Mutating a minibinder against a SnoaL-like protein

The target was a SnoaL-like protein from Eubacteriales, possibly one domain of a longer chain. The site lay across its beta strands, where small nonpolar side chains and exposed backbone were bordered by charged residues.

Target sequence: MTVIGRYFTQLDLAMENEAAFSGLEGLFSENASLRLKGYDEIRGRGKIREFFQALLGRNREMKHVWEILPEQGGFRVPWAAACVSRTGGVFTMEGTDHIVLDADGKIQSLFLGIGTEA

The starting binder was a helical protein of 72 residues: MSEEEKEEILELFEEAVEEVFDEEGVKKSERERIRKQLVEVLEFMIEEFDFEILKKHLRIYVKRMIRVLSKK

Predicted complex (target, then binder):
């Protein structure tokens, strides 16, 4: 399984237990950057872990599907997810991420494009 | 979800998948791979989603997932 596949798998697992956030964090370069579309870039594993704890703590359960497509300098990663909110509401969502890997195959940069963009 | 409700969802799922595969022009060589992933999500939705919500929106959910899984 690729590091990008492990990323989505760890996101799904993080809904169920705190230890999965450590596994998610370990997929990133130590100096990795993360940017959610419309928000300021954050840097470093610690800040990235905090970001996912805040973002994902609003849901109880998720299940992703994705594809990994090459693009110049990295990967374009369309995805969809089935979700259960913390309050019990159910929905699906989708997005497209842009990912660059470092020389060791860890995530060096992650751009999260949540929503229905072409 | 009752066994009867699950069987109804499974029928609707199979129907939606075939219709969407045709609509999106999904190559036959890819359909088995994609179906296997869709079944995993369906199992999750059967476990976690309310029956009436799932029944009402299933085709939309299937289409969204197929469009992702079939991108090139």
């Amino acid at each position: 399984m690729t590091v990008i596949g492990r990323y989505f798998t760890q996101l799904d697992l993080a809904m169920e237990n705190e230890a999965a956030f450590s596994g998610l964090e370990g997929l990133f370069s130590e100096n990795a950057s993360l940017r959610l579309k419309g928000y300021d870039e954050i840097r470093g594993r610690g800040k990235i872990r905090e970001f996912f704890q805040a973002l994902l703590g609003r849901n109880r359960e998720m299940k992703h599907v994705w594809e990994i497509l090459p693009e110049q300098g990295g990967f374009r990663v369309p995805w969809a997810a089935a979700c259960v909110s913390r309050t019990g509401g159910v929905f699906t969502m989708e997005g497209t991420d842009h990912i660059v890997l470092d020389a060791d195959g860890k995530i060096q940069s992650l751009f999260l494009g949540i929503g229905t963009e072409a | 979800m009752s066994e009867e409700e699950k069987e109804e969802i499974l029928e609707l799922f199979e129907e939606a998948v075939e219709e969407v595969f045709d609509e999106e022009g999904v190559k036959k060589s890819e359909r088995e791979r994609i179906r296997k992933q869709l079944v995993e999500v369906l199992e999750f939705m059967i476990e976690e989603f309310d029956f009436e919500i799932l029944k009402k929106h299933l085709r939309i959910y299937v289409k969204r997932m197929i469009r992702v899984l079939s991108k090139k």

All structures and binding effects here were inferred by computation, and none was observed in an experiment.

The binder met the target with its second and third helices and adjoining loops. Its Phe44, Met45, Phe49, Met65 and Val68 covered a patch around target Val65, Ala82 and Val90, while its Arg33, Glu40 and Arg64 formed salt bridges with target Glu67, Lys63 and Glu94, respectively. A script chose the mutations, all in the binder, and each round was compared with the reference, meaning the best design so far.

Round 1 changed glutamate 48 to methionine and valine 68 to tryptophan, and was predicted to be strongly deleterious. The model could not place the variant reliably. Glu48 had sat near the like charge of target Glu61, so removing it seems unlikely to have been the problem. Val68 had fitted against target Val65, Trp66, Pro78 and Trp79, where a large indole may have lacked room.

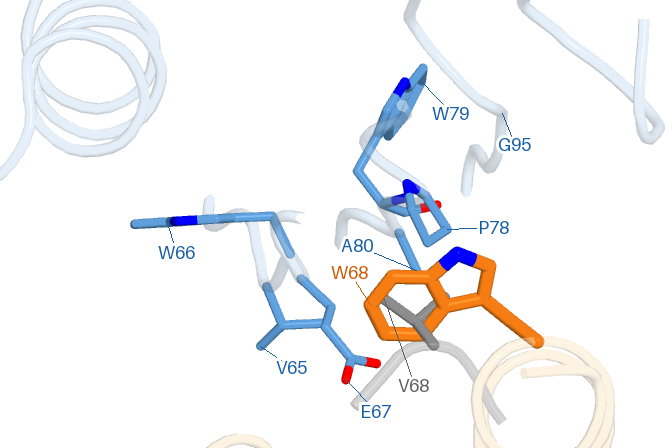
Valine 68 to tryptophan near target Val65, Trp66, Pro78 and Trp79, with the old side chain gray, the new one orange and target residues blue. In every panel, a dashed line is a polar contact in that particular model; the discussion ignores those that don't recur across predictions.

Round 2, glutamate 40 to tryptophan with arginine 64 to lysine, came out far behind in the prediction. No dependable binding arrangement emerged. Glu40 had paired with target Lys63, while Arg64 had paired with Glu94 and hydrogen-bonded to both the side chain and backbone of Thr92. Lysine keeps the charge but probably cannot reproduce that spread of bonds, though either mutation could have been responsible.

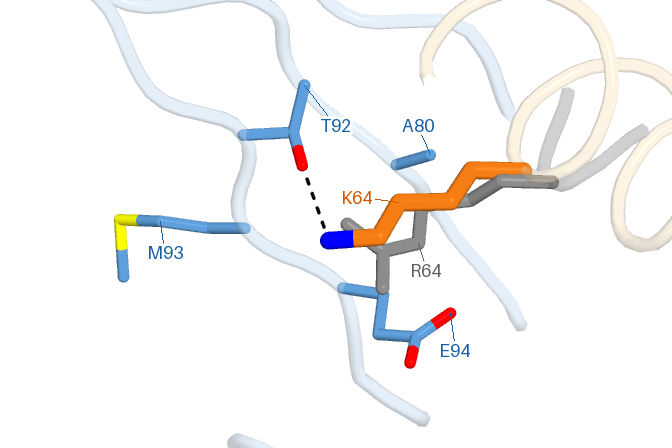
Arginine 64 to lysine beside target Ala80, Thr92 and Glu94.

Round 3 took valine 41 to glutamine and glutamate 48 to asparagine, and the design was predicted to bind more tightly. On the second helix, Val41 had only grazed the target, whereas Gln41 lay against target Lys63 and Val65 and hydrogen-bonded to the Lys63 backbone. Asn48 kept the contact with target Val84 without putting a negative charge near Glu61. Either change plausibly helped. Binder Tyr61 also gained contact with target Ala80 and a hydrogen bond to the Ala81 backbone, while Arg64 lost its bond to the Thr92 backbone. Both mutations entered the reference.

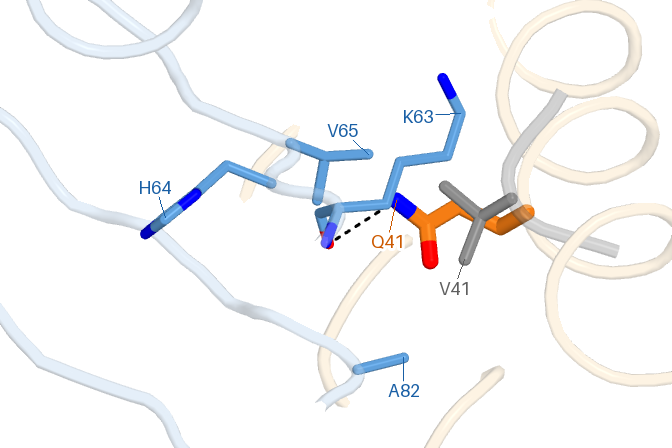
Valine 41 to glutamine beside target Lys63, His64 and Val65.

In round 4, phenylalanine 44 to tyrosine and arginine 64 to tyrosine were expected to hurt badly. The complex could no longer be modelled with confidence. Phe44 had spanned target Glu61, Met62, Lys63 and Ala82, perhaps leaving no space for a hydroxyl, and a tyrosine at 64 could not supply the salt bridge to target Glu94.

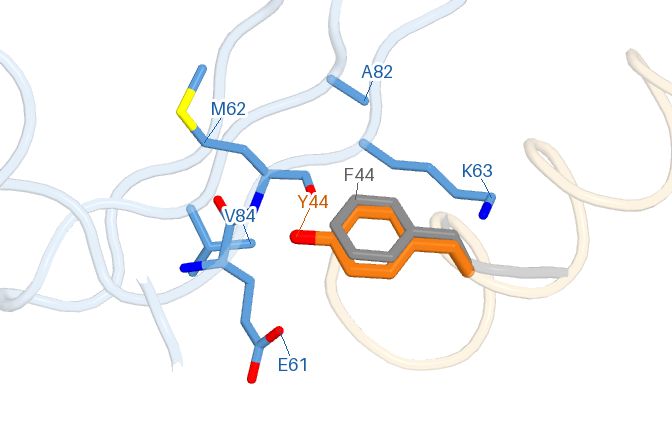
Phenylalanine 44 to tyrosine, overlaid on the earlier pose, near target Glu61, Met62, Lys63 and Ala82.

Round 5 combined lysine 27 to proline with methionine 65 to phenylalanine and came out ahead in the prediction. On the third helix, Met65 had touched only target Val65, but the ring also reached Ala80, Ala81 and Thr92. Alanines leave room on a sheet for a flat aromatic group, making this the likelier source of the gain. Binder Phe49 picked up target Cys83 and binder Val68 picked up Ala80, while Tyr61 gave up its recent contacts. Loop position 27 made no lasting target contact with either residue, although proline might have stiffened the loop. Both mutations were carried forward.

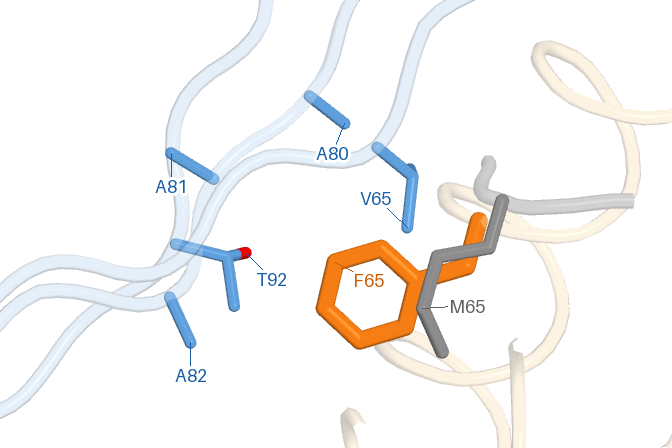
Methionine 65 to phenylalanine over target Val65, Ala80, Ala81 and Thr92.

With glutamine 41 to leucine and phenylalanine 44 to histidine, round 6 was much less likely to bind, by the model. Its position on the target was uncertain. Leucine could not make the hydrogen bond from Gln41 to the target's Lys63 backbone, and histidine offered a smaller, more polar ring than Phe44, so two neighbouring contacts may have weakened together.

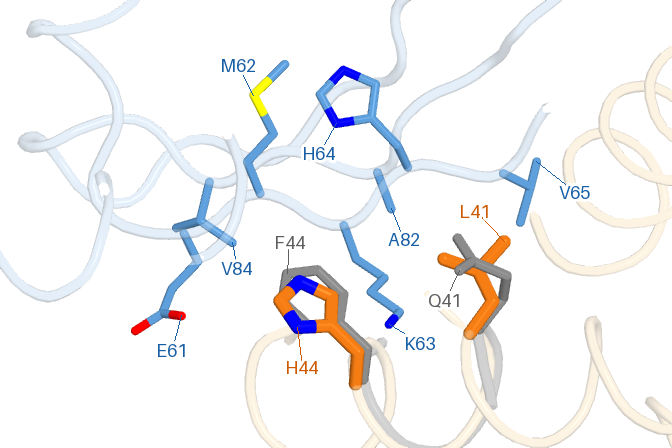
Phenylalanine 44 to histidine and glutamine 41 to leucine near target Glu61, Lys63, Val65 and Ala82.

Round 7, phenylalanine 49 to tyrosine and leucine 69 to valine, was predicted to be highly deleterious. No convincing complex formed in the model. From the loop between the helices, Phe49 had covered target Ala82, Cys83, Val84, Val90 and Phe91, while Leu69 had rested on target Val65. Valine is shorter and less comfortable in a helix, but its effect could not be separated from that of the added hydroxyl.

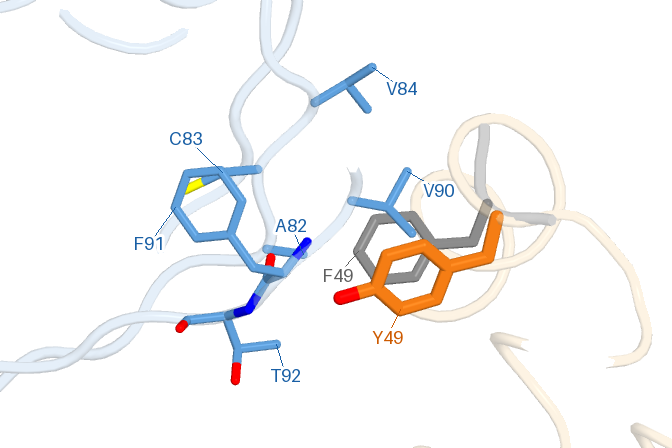
Phenylalanine 49 to tyrosine, overlaid on the earlier pose, near target Ala82, Val84, Val90 and Phe91.

Round 8 introduced isoleucine 60 to alanine and lysine 71 to alanine, which together were expected to help. Position 60 had no persistent target contact before or after. Lys71 had touched target Pro78 and Ala118 and hydrogen-bonded to the latter's backbone, whereas Ala71 only brushed Leu69 and Pro78 of the target. The backbone of binder Lys72 gained a hydrogen bond to target Arg76, and Phe49 lost Cys83. These contacts did not clearly explain the gain. The pair joined the reference.

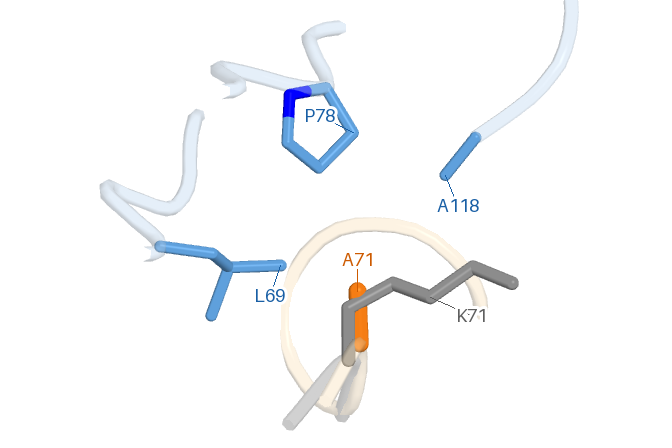
Lysine 71 to alanine near target Leu69, Pro78 and Ala118.

For round 9, phenylalanine 44 to asparagine plus leucine 69 to methionine, the prediction fell far behind the reference. The model settled on no trustworthy placement. A small amide probably could not cover the stretch from target Glu61 to Lys63 as the ring had, and flexible methionine may have fitted target Val65 less well than leucine.

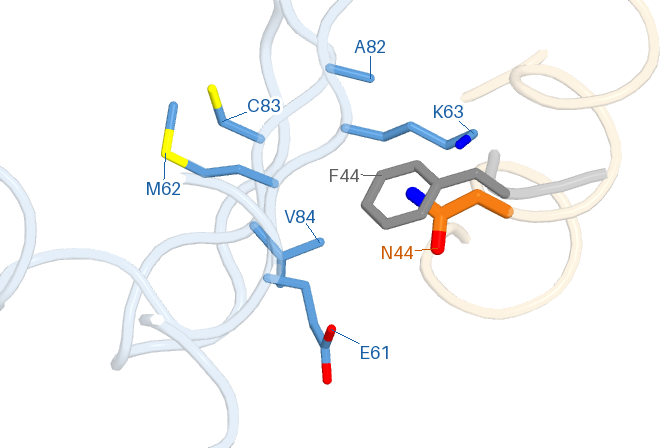
Phenylalanine 44 to asparagine, overlaid on the earlier pose, near target Glu61, Lys63 and Ala82.

Round 10 tried phenylalanine 44 to methionine and leucine 69 to isoleucine, and was predicted to bind far more weakly. Again the docking was unreliable. Both replacements were hydrophobic, which suggested that shape mattered too, whether in the flat ring over target Lys63 and Ala82 or in the leucine branching beside Val65.

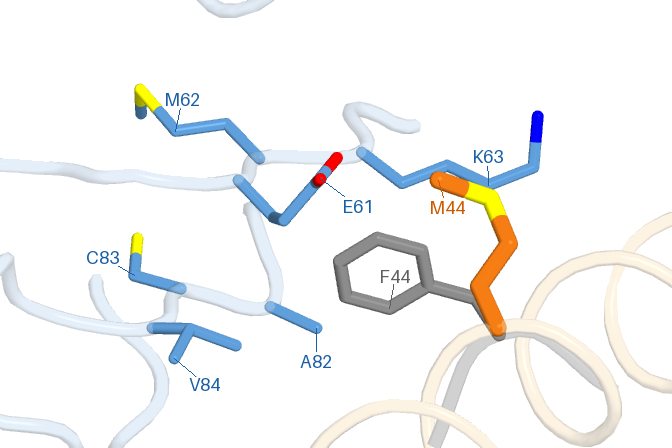
Phenylalanine 44 to methionine, overlaid on the earlier pose, near target Met62, Lys63 and Ala82.

Glutamate 40 to phenylalanine and leucine 69 to histidine, in round 11, were expected to hurt severely. The variant had no well-defined bound position. By now Glu40 only skimmed target Lys63, so it had little contact to lose. Suspicion fell more on the polar histidine replacing a nonpolar contact with target Val65.

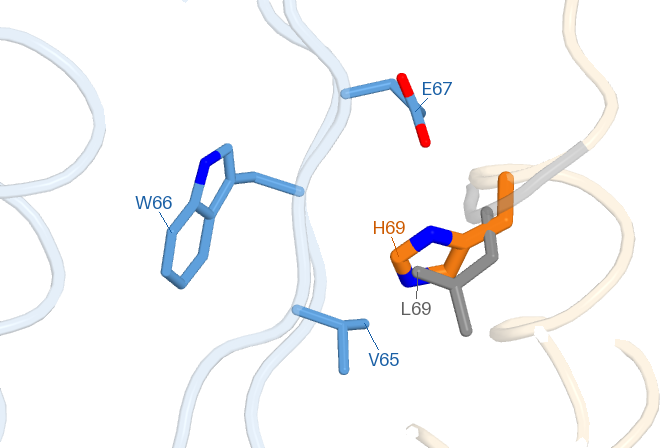
Leucine 69 to histidine, overlaid on the earlier pose, near target Val65, Trp66 and Glu67.

Round 12 made phenylalanine 44 to alanine and isoleucine 53 to threonine, leaving a design far less likely to bind, by the model. It could not be docked with any certainty. Alanine removed the ring that had lain across target Glu61 to Lys63, and threonine put a smaller, polar group where Ile53 had met target Val90. Both presumably reduced the buried nonpolar surface.

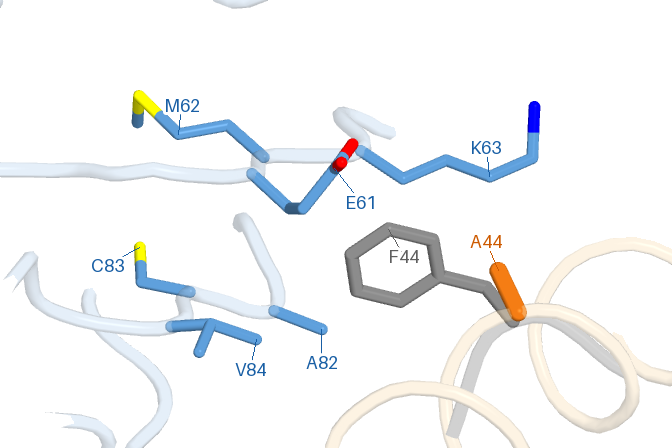
Phenylalanine 44 to alanine, overlaid on the earlier pose, near target Glu61, Lys63 and Ala82.

In round 13, phenylalanine 49 to tryptophan with phenylalanine 65 to tyrosine came out far behind in the prediction. Trp49 kept target Ala82, Val90 and Phe91 and added Thr92, while Tyr65 kept Val65 and Ala80 but lost Thr92. Binder Arg64 lost its hydrogen bond to the Thr92 backbone, which had returned in the reference. The larger rings may have disturbed the fit around that threonine.

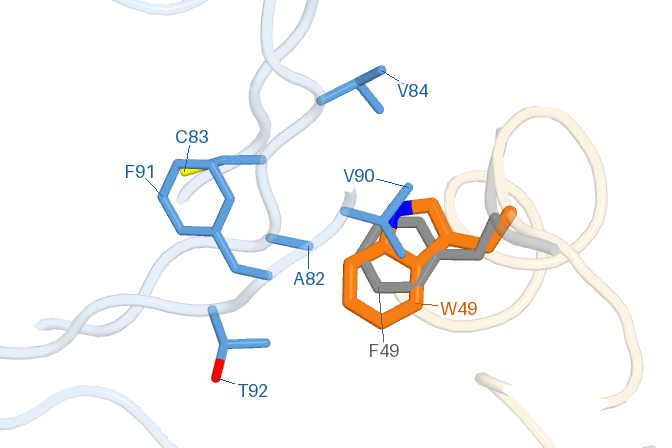
Phenylalanine 49 to tryptophan near target Ala82, Val90, Phe91 and Thr92.

Round 14, glutamate 40 to tyrosine and tyrosine 61 to phenylalanine, was predicted to be neutral. Tyr40 stayed as marginal to target Lys63 as the glutamate had been, and Phe61 preserved the contact with target Thr92. Apparently neither the charge at 40 nor the hydroxyl at 61 contributed much in this design. The reference stayed unchanged.

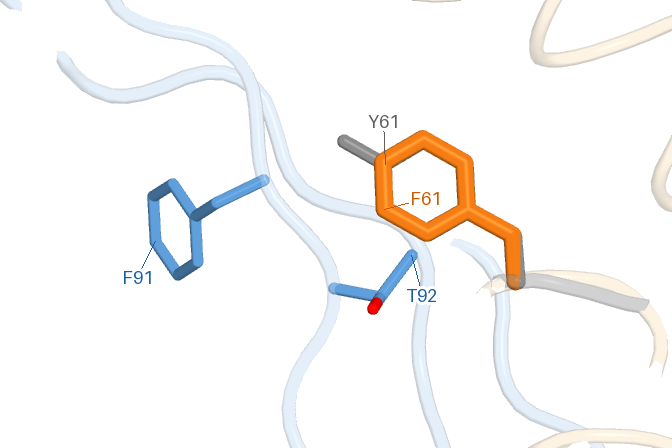
Tyrosine 61 to phenylalanine beside target Phe91 and Thr92.

Round 15 changed glutamine 41 to asparagine and phenylalanine 65 to methionine, and much weaker binding was predicted. The shorter Asn41 still hydrogen-bonded to the target's Lys63 backbone and touched Val65, but no longer lay along Lys63. Met65 retained only Val65, giving up target Ala80 and Thr92. Binder Tyr61 gained hydrogen bonds to the target backbone at Ala81 and Ala82, yet these apparently did not offset the reduced packing and the loss of Arg64's bond to the Thr92 backbone.

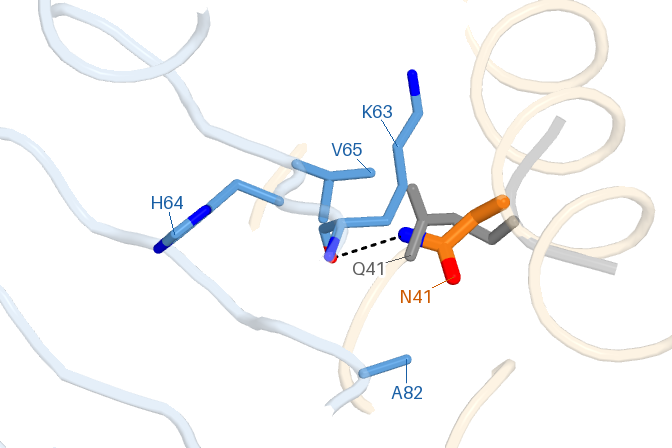
Glutamine 41 to asparagine beside target Lys63, His64 and Val65.

Asparagine 48 to tyrosine and arginine 64 to asparagine were predicted to be strongly deleterious in round 16. Tyr48 added target Glu61 to the existing Val84 contact, but Asn64 scarcely reached target Glu94. The salt bridge, both hydrogen bonds to Thr92 and the contact with Ala80 disappeared, and binder Phe49 lost target Phe91. Losing the arginine was the more plausible cause.

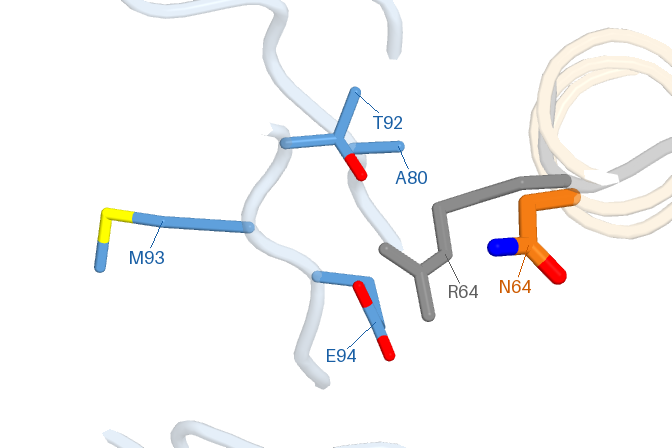
Arginine 64 to asparagine near target Ala80, Thr92 and Glu94.

Round 17 paired phenylalanine 49 to tyrosine with phenylalanine 65 to leucine and came out behind in the prediction. Tyr49 stayed against target Ala82 and Val90 and hydrogen-bonded to the backbone of Cys83 and Phe91, so tyrosine could be accommodated, which pointed more toward Val69 in round 7. Leu65 reached only target Val65. As with methionine there, Tyr61 bonded to the target backbone at Ala81 and Ala82 while Arg64 lost its Thr92 backbone bond, suggesting that the missing ring was the cost.

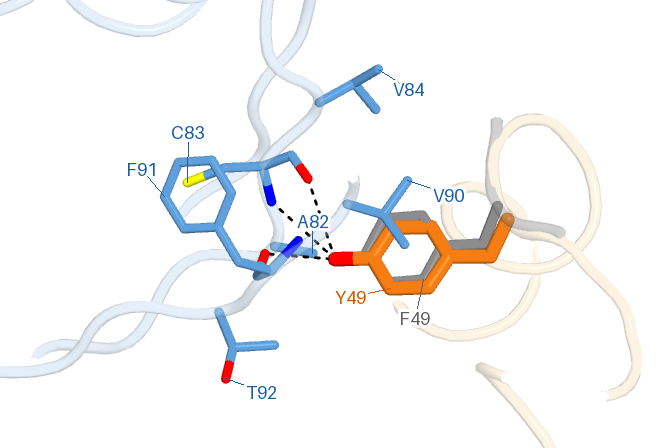
Phenylalanine 49 to tyrosine near target Ala82, Cys83, Val90 and Phe91.

The best design was the one from round 8, carrying Pro27, Gln41, Asn48, Ala60, Phe65 and Ala71. It came out far ahead of the start in the prediction, with a confidently modelled interface.

Final sequence: MSEEEKEEILELFEEAVEEVFDEEGVPKSERERIRKQLVEQLEFMIENFDFEILKKHLRAYVKRFIRVLSAK

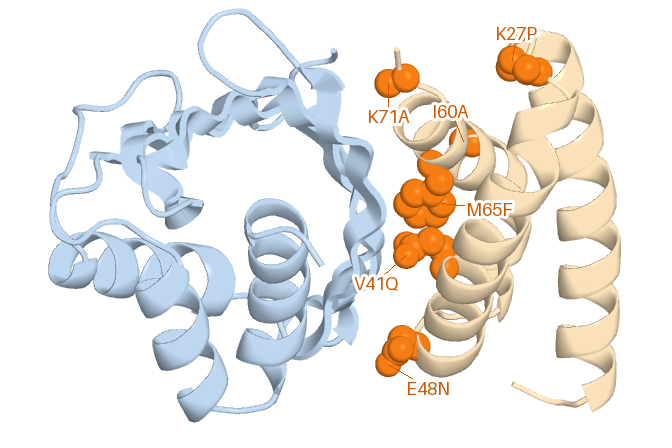
The final complex, with the target pale blue, the binder pale orange and side chains that differ from the start as orange spheres.

Because the mutations came in pairs, preferences at single positions remained inferences. The predictions favored a nonpolar core on the binder: Phe44 over target Glu61 to Lys63 and Ala82, Phe49 over Ala82, Val90 and Phe91, and Phe65 over Val65, Ala80 and Thr92. Binder Met45, Ile53, Val68 and Leu69 filled in around them, along with a ring at 61, with or without a hydroxyl. Among the binder's polar residues, they favored Gln41 reaching the target's Lys63 backbone, a small neutral residue at 48 near Glu61, and Arg64 tying together Thr92 and Glu94. The Arg33 salt bridge to target Glu67 persisted but was never tested, and position 40 looked dispensable in the later designs.

The predictions went against every design that replaced binder Phe44, Arg64, Leu69 or the newly installed Phe65, even conservatively, and against those with tryptophan at 49 or 68. Extra hydrogen bonds did not rescue designs that had lost the ring's packing at the centre of the sheet.